Nanobody variants against Candida albicans acyl-protein thioesterase 1

The target was acyl-protein thioesterase 1 from Candida albicans: MSVSAIRIPANGSSAKAAVIFLHGLGDSGDGWSWLPQLVSQSKLINDPINYVFPNAPKIPVTINNGFAMPAWFDIYELGNPHAKQDVTGFFKSCEVLKEFILEQHNKFNIPLEKIIIGGFSQGAAISLATLALLDTKIGGCVALSGFCPVRNEITDRYNKNPGVNFDTPIFQGHGTVDPVINYDYGKQTSELYKQLGFKNLKFNTYEGVAHSASEEELADVIKFIKNIVEK

The starting nanobody, numbered sequentially along its chain, was: EVQLVESGGRLVRTGGSLRLSCAASGSTFSSLDMGWFRQAPGKEREVVALISSIGNYTWHADFVKGRFTISRDNAKNTVYLQMNSLKPEDTAVYYCAAFRSGRPKYYWGQGTQVTVSS

Predicted structure:
């Protein structure tokens, strides 16, 4: 694997599904490793799930005065889709996520339709784009406070080689008071993916929520996961 | 664990100005998103302004735009709310809040009372 990950294997039984979840800028896989316990405590999902939380490499980040921090790609201006974008780094991180998908399928025998990818902020941006670029059909995608910094590039790539995930369920959630990724940028991102042909994208609005995943949003995510895993 | 202590709340006249401060301790301040919330008697707590940990991106509620400005000083582990053109409707207990991006948990200060007289 090109990066390390926090891995929380299914309890007791061989896993029937996998969730691969990418953290945001400056965070880590361990920052989201509480999610499996939250899912377990809900008592909504009986099938055993492997959880993978990949760690982004530490790279210099322009918006952070060039200081290195965990990041999937460099950021020159947050919330501005017309700013300079780290296109090369963005798509390189999509390939990293593909490695974890293949690992769960090939090494742990998880059916592709039972693999769910997702992320928060930067990680959501990578997860949405990876779904569009995959040549294998997977179970679903979760994008929390997500965006698309490579609108033209993803459109060009997808139009030249449309993928197979056009009806794969997508949960997109966004808070209305997010100062980092403005609500409108999240909404525009959902519109882009629908225009590309992603028919099962649902954009969920969380009133009064900032750049965070509220308890309400996380409960909705667990229901989304249940509907895929226990279909 | 994050501890937050607000200061600066007092009685001011309509049209006056006031600056609130919130000192943070117990965790790495530069990694925290920060905000100001307020709660008037008999009303629910509402968000006033937010500032991100990275890039100092801000959000202000419409009812305070042009009047209130949130800022932060990472060297002093402090977030500020500059309040100008105060109105009686701004009378409330003002709370400092902190959270890590993505997490549902918020840390709260004890609050500081702002009273705006006619």
């Amino acid at each position: 694997m090109s990066v390390s990950a926090i891995r929380i294997p299914a309890n007791g039984s061989s896993a029937k599904a996998a969730v691969i979840f990418l953290h945001g800028l400056g965070d880590s896989g361990d920052g989201w490793s509480w999610l499996p316990q939250l899912v377990s405590q809900s008592k909504l999902i009986n099938d055993p799930i492997n959880y993978v939380f990949p760690n982004a490499p530490k790279i210099p980040v322009t918006i952070n005065n060039g200081f290195a921090m965990p990041a999937w790609f460099d950021i020159y201006e947050l919330g501005n889709p017309h700013a300079k974008q780290d296109v090369t780094g963005f798509f390189k991180s999509c390939e990293v996520l593909k490695e974890f998908i293949l690992e769960q399928h090939n090494k742990f025998n998880i059916p592709l339709e039972k693999i769910i990818i997702g992320g928060f902020s930067q990680g959501a941006a990578i997860s949405l784009a990876t779904l569009a670029l995959l040549d294998t059909k997977i179970g679903g995608c979760v994008a929390l406070s997500g965006f698309c910094p490579v609108r033209n590039e993803i459109t060009d790539r997808y139009n030249k080689n449309p993928g197979v995930n056009f009806d794969t369920p997508i949960f997109q959630g966004h808070g209305t008071v997010d100062p980092v990724i403005n609500y409108d940028y999240g909404k525009q991102t959902s519109e882009l993916y629908k225009q590309l042909g992603f028919k099962n994208l649902k954009f969920n609005t969380y009133e009064g929520v900032a750049h965070s995943a509220s308890e309400e949003e996380l409960a909705d995510v667990i229901k989304f996961i249940k509907n895929i895993v226990e279909k | 664990e994050v501890q937050l202590v607000e200061s600066g709340g007092r009685l001011v006249r309509t049209g006056g100005s006031l600056r609130l401060s919130c000192a943070a301790s117990g965790s790495t301040f530069s990694s925290l998103d920060m905000g100001w919330f307020r709660q008037a008697p008999g009303k629910e707590r509402e968000v006033v302004a937010l500032i991100s940990s990275i890039g100092n991106y801000t959000w202000h509620a419409d009812f305070v735009k042009g009047r209130f400005t949130i800022s932060r000083d990472n060297a002093k582990n402090t977030v500020y709310l500059q309040m100008n053109s105060l109105k009686p409707e701004d009378t409330a207990v003002y709370y400092c809040a902190a959270f890590r991006s993505g997490r549902p948990k918020y840390y709260w200060g004890q609050g500081t009372q702002v009273t705006v007289s006619s």

All structures and binding outcomes here are computed predictions, with no experimental measurements behind them.

1. Introducing S101G gave a decline in predicted binding relative to the starting design, which served as the first reference. In the binder's CDR3, S101 had rested against F120, on a strand of the target. Glycine only grazed target D27, F120 and H211, and although binder Y106 gained a hydrogen bond to target S212, binder P104 lost contact with target S214. Removing the side chain probably cost some packing and loosened the loop, so S101 stayed.

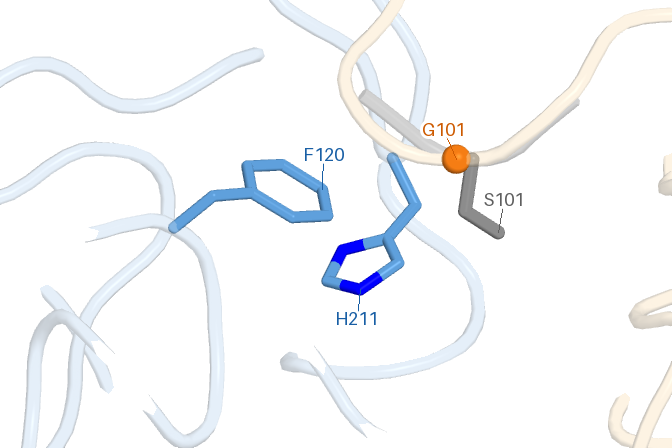
S101G is shown near target F120 and H211, with the old side chain in gray, the new residue in orange and the target residues in blue. Dashes in these pictures mark polar contacts in a single prediction; the description keeps to bonds found in a majority of the models.

2. Once Y57P/R103S was introduced, the nanobody became a weaker binder in the prediction. In CDR2, Y57 had lain against target L78 and hydrogen-bonded to its backbone; proline touched target L78, P179 and V180 but could not donate that bond. In CDR3, R103 had formed a salt bridge with target D27, hydrogen-bonded to the backbone of target G31 and leaned on G31 and W34, all of which serine gave up. Neighbouring contacts shifted too, and this mutant alone could not apportion the loss between the mutations.

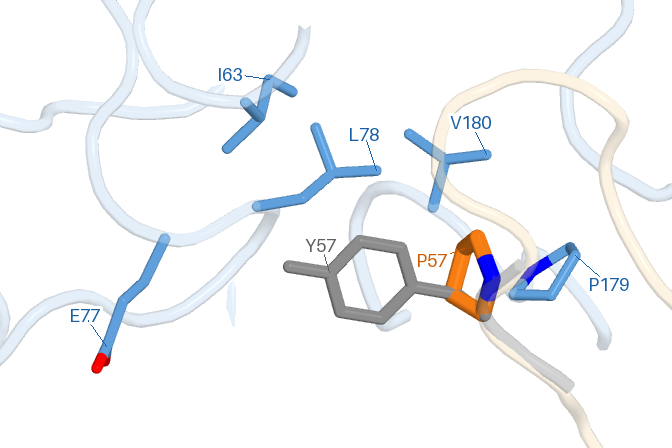
Y57P is shown with target I63, E77, L78, P179 and V180.

3. As for Y57N/R103S, the binder ended up with worse predicted binding than the reference. Asparagine kept both the contact with target L78 and the hydrogen bond to its backbone, and added a bond to the backbone of target P179. Binder S103 again merely brushed target S212 and A213. With the CDR2 contacts largely preserved, suspicion fell on the missing arginine.

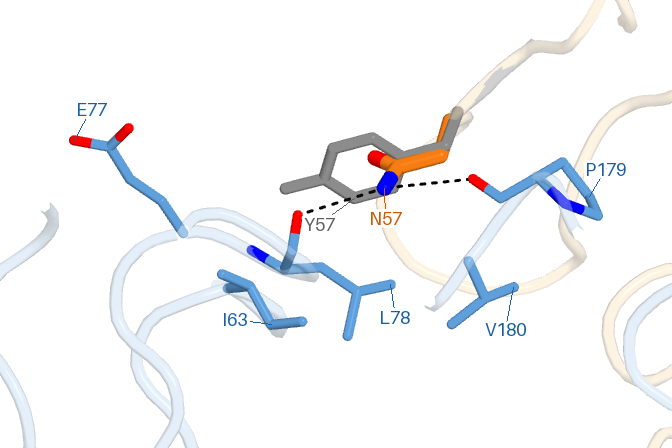
Y57N is shown among target I63, E77, L78, P179 and V180.

4. Swapping in R103S alone left a far weaker predicted binder. No reliable bound arrangement emerged, so the serine's contacts could not be described. The likely cause was that a short, neutral side chain could neither pair with target D27 nor reach the helical residues G31 and W34. The contacts did not explain why the penalty was larger here than in the double mutants.

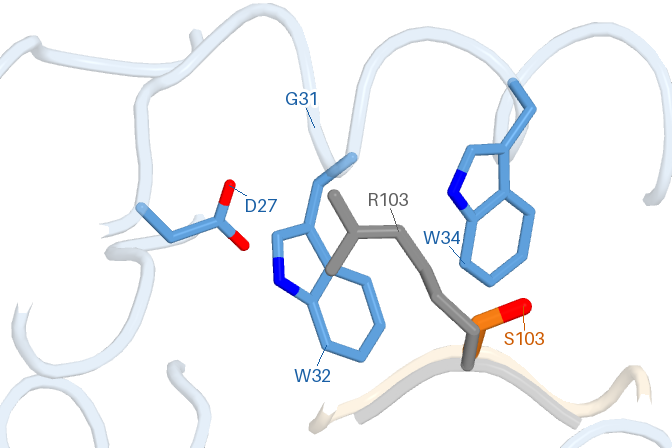
R103S is shown with target D27, G31, W32 and W34.

5. With S52A on the binder, predicted affinity increased relative to the reference. This CDR2 position made only glancing contact with target V180, whether it held serine or alanine. Dropping a hydroxyl beside a nonpolar valine may have been favourable, but the contacts themselves offered no explanation. The S52A mutant became the reference.

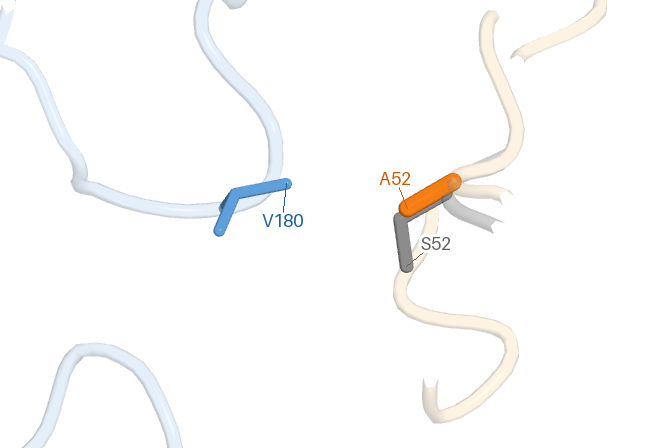
S52A is shown beside target V180.

6. Engineered into the new reference, I54Y/Y57N left predicted binding about the same. Binder I54 had sat against the hydrophobic target residues L25, I63 and M69, and tyrosine retained only L25 and M69. Binder N57 kept the hydrogen bond to the backbone of target L78 but lost the packing there, while framework V47 slipped away from target V177. CDR2 appeared to tolerate this pair of changes, but neither was carried forward.

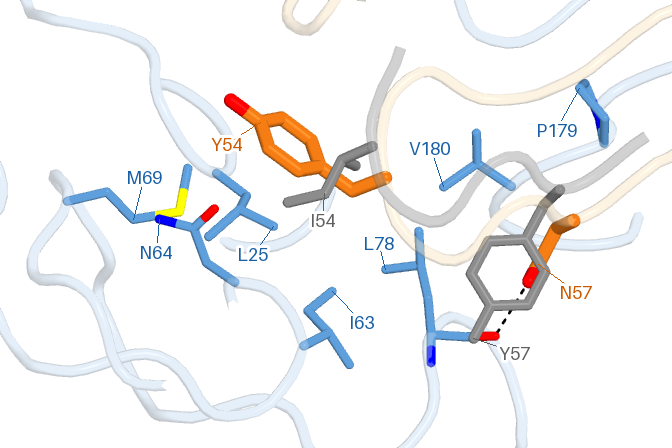
I54Y/Y57N is shown with target residues including L25, I63, M69 and L78.

7. Introducing F99L/G102Q produced a decline in computed binding. Binder F99 had covered target A210 and S212, whereas leucine reached only S212. Binder G102 had made main-chain hydrogen bonds with target H211 and A213. Glutamine instead lodged among target G24, D27, W32 and F120, hydrogen-bonding to W32 and the G24 backbone, while binder S101 and P104 came away from target F120 and L218, respectively. The larger residue may have displaced CDR3, although its effect could not be separated from the loss of the ring at 99.

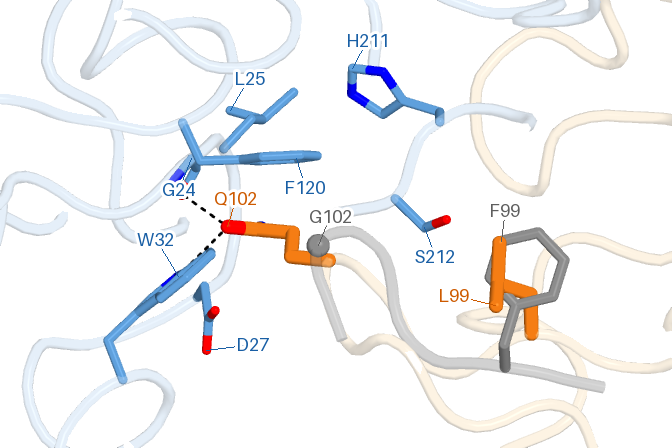
F99L/G102Q is shown with target residues including G24, D27, W32, F120, H211 and S212.

8. Once F99Y was introduced, the nanobody became a tighter binder in the model. Tyrosine lay against target A210 and S212 just as phenylalanine had, preserving an aromatic face on that loop. Its hydroxyl might better suit a partly exposed, polar setting, but no new contact accounted for the gain. The reference now carried S52A/F99Y.

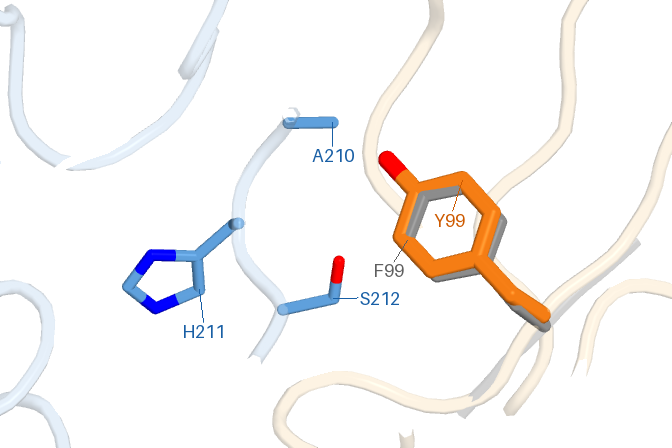
F99Y is shown next to target A210, H211 and S212.

9. As for S101L/P104L, the binder was predicted to bind far worse. In the reference, binder S101 had touched target F120, and binder P104 had nestled against target W34, S214 and L218. The mutant could not be placed on the target with any certainty. Leucine might have crowded the site near F120, or replacing proline with leucine might have upset the loop, but neither mutation was tested alone.

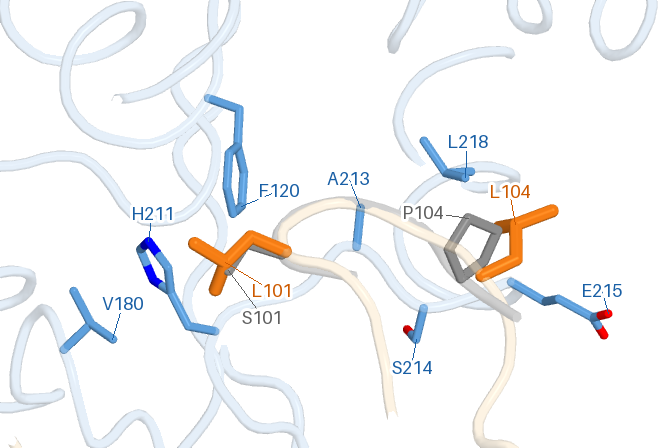
S101L/P104L is shown with target residues including F120, H211, S214 and L218.

10. Swapping R103S into the S52A/F99Y reference gave a weaker predicted binder. The salt bridge to target D27 disappeared, along with the hydrogen bond and packing at target G31, and serine only skimmed target W34, S212 and A213. Binder I54 picked up target M69, while binder P104 lost target S214. The gains made elsewhere had apparently not made the arginine dispensable, and it was retained.

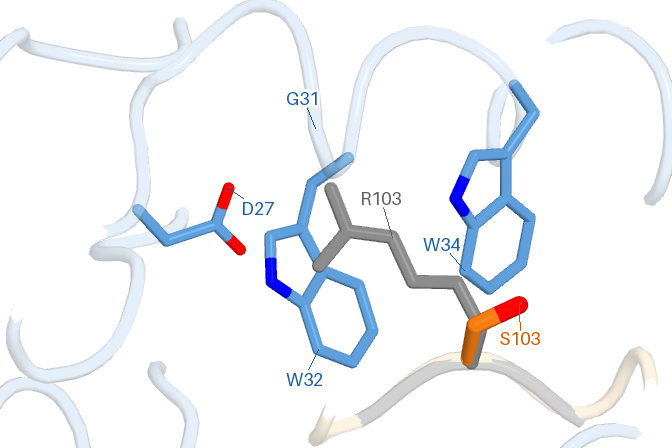
R103S is shown alongside target D27, G31, W32 and W34.

11. With Y57L/P104I on the binder, computed affinity rose above that of the reference. Leucine at 57 gave up the hydrogen bond to the backbone of target L78 and made nonpolar contact with L78 and V180. Isoleucine at 104 kept target L218 and exchanged W34 and S214 for A213, a reasonable partner for an aliphatic side chain. The main-chain hydrogen bond to target A213 passed from binder G102 to R103, suggesting a small resettling of CDR3, and binder I54 gained target L78. Both mutations were carried forward, making S52A/Y57L/F99Y/P104I the reference.

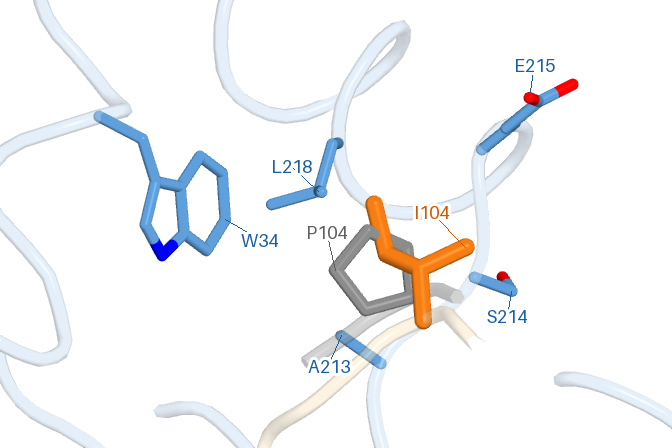
P104I is shown with target W34, A213, S214, E215 and L218.

12. Engineered into this reference, R100N greatly loosened predicted binding. Binder R100 had only brushed target H211, and asparagine made no persistent contact with the target, while binder I104 actually gained target W34 and S214. These contacts did not explain so large a loss. The arginine may have supported the shape of CDR3 or contributed through its charge, and it stayed.

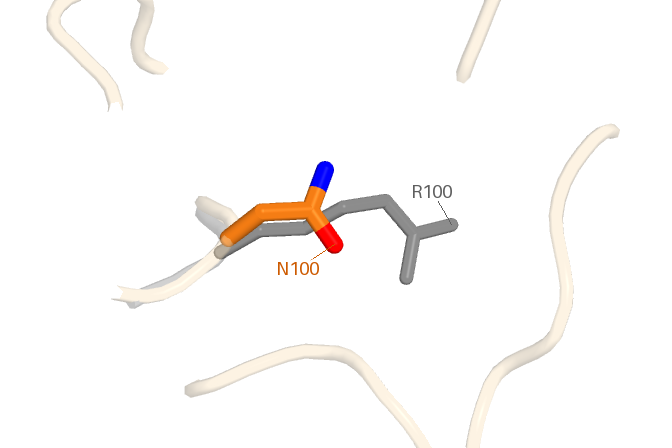
R100N is shown with no target residue close enough to be drawn.

13. Introducing I104W brought a steep decline in predicted binding. Isoleucine had fitted against target A213 and L218; tryptophan kept L218 but moved onto the polar S214 and E215. The main-chain bond to target A213 reverted from binder R103 to G102, and binder I54 lost target I63. The indole was probably too bulky to sit as isoleucine had, and I104 was kept.

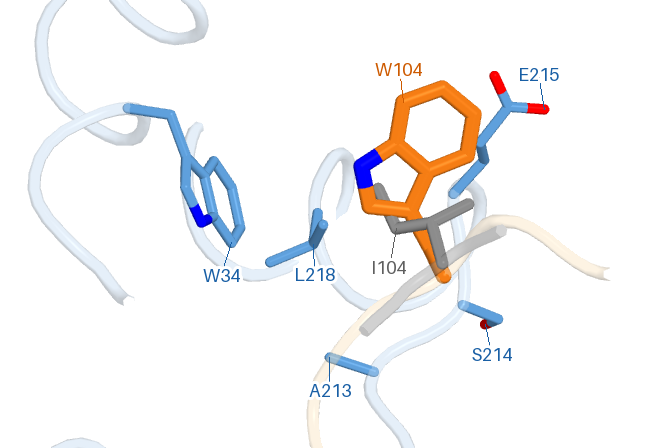
I104W is shown among target W34, A213, S214, E215 and L218.

14. Once L57Y was introduced, the nanobody was predicted to be neither appreciably tighter nor weaker. The restored tyrosine recovered its hydrogen bond to the backbone of target L78 and touched target I63 and L78 in place of L78 and V180, while binder I54 traded target L78 for M69. Since this reversion made little difference, the earlier gain from Y57L/P104I most likely came from P104I. The reference kept L57.

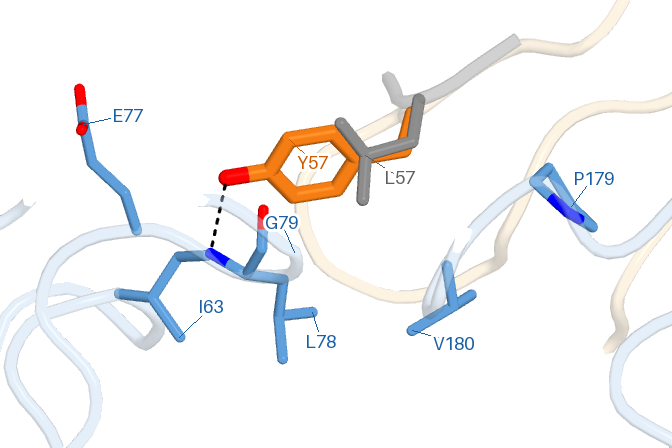
L57Y is shown with target residues including I63, L78, P179 and V180.

15. As for R103T, the binder ended up binding far worse in the model. Threonine preserved the main-chain hydrogen bond with target A213 but lost the salt bridge to target D27 and the contact with G31. Binder I104 gained target S214, and binder Y106 hydrogen-bonded to the backbone of target A210. These additions seemed a poor exchange for a long, positively charged side chain.

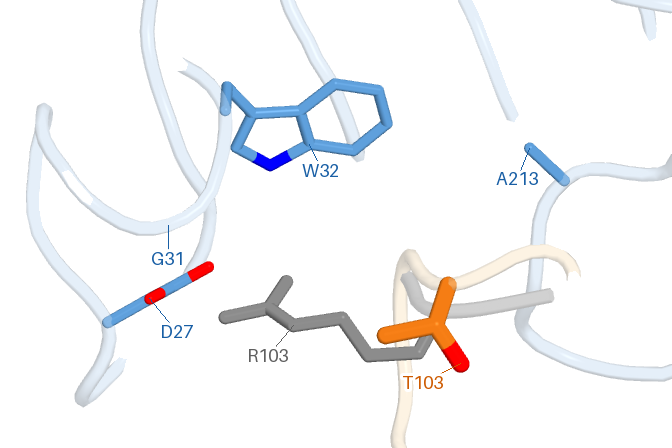
R103T is shown with target D27, G31, W32 and A213.

16. Swapping R103S into the same reference left a weaker predicted binder. Like threonine, serine held the main-chain bond to target A213 and let go of target D27 and G31, while binder I104 shifted from target L218 to S214. The backbone bond thus survived both substitutions while predicted binding fell, which again pointed to the arginine side chain. The reference was unchanged.

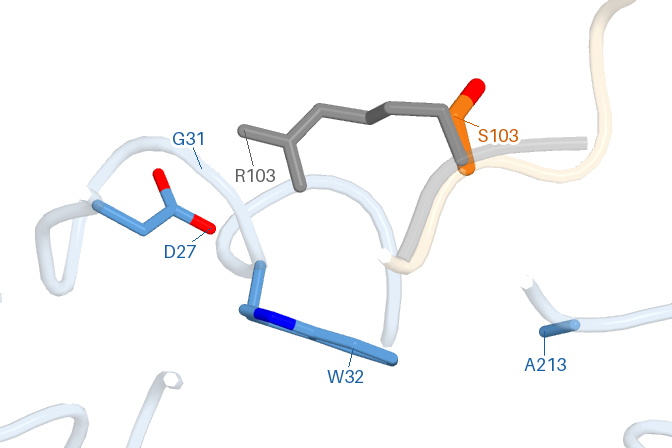
R103S is shown near target D27, G31, W32 and A213.

The best design overall was S52A/Y57L/F99Y/P104I, which had a confidently modelled interface and was predicted to bind far better than the start: EVQLVESGGRLVRTGGSLRLSCAASGSTFSSLDMGWFRQAPGKEREVVALIASIGNLTWHADFVKGRFTISRDNAKNTVYLQMNSLKPEDTAVYYCAAYRSGRIKYYWGQGTQVTVSS

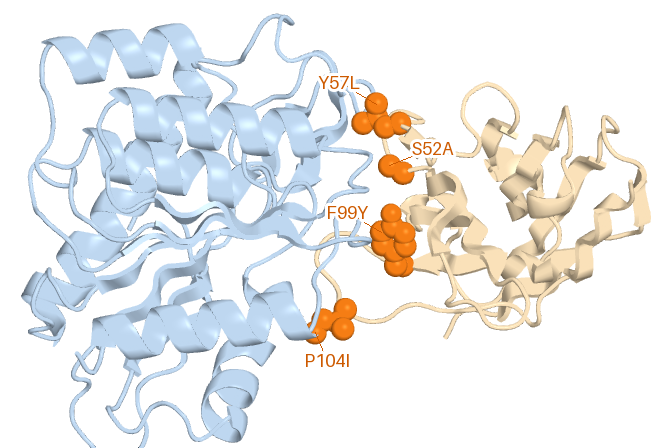
The whole final complex is shown with the target in pale blue, the binder in pale orange and the side chains of S52A/Y57L/F99Y/P104I as orange spheres.

Against this target, the predictions favoured a CDR3 that followed the target loop from A210 to A213 and reached D27 with a positive charge. That meant arginine at binder position 103, where every replacement lowered predicted binding. They also favoured tyrosine at 99 over target A210 and S212, and isoleucine at 104 against target A213 and L218. Serine at 101 and glycine at 102, the latter bonded through its main chain to target H211, were best left in place, as was arginine at 100 despite its minimal direct contact.

The rest of the predicted interface was mostly hydrophobic and seemed more forgiving. Binder I54 met target L25, I63 and L78, leucine and tyrosine served about equally at 57 beside target L78, and alanine was preferred to serine at 52. Binder V47, L50 and W59 together covered target V177, P179 and A210, although they were never varied. The predictions argued against short, neutral residues at 103, asparagine at 100, glycine at 101 and tryptophan at 104, and also against F99L/G102Q and S101L/P104L, which were assessed only as pairs.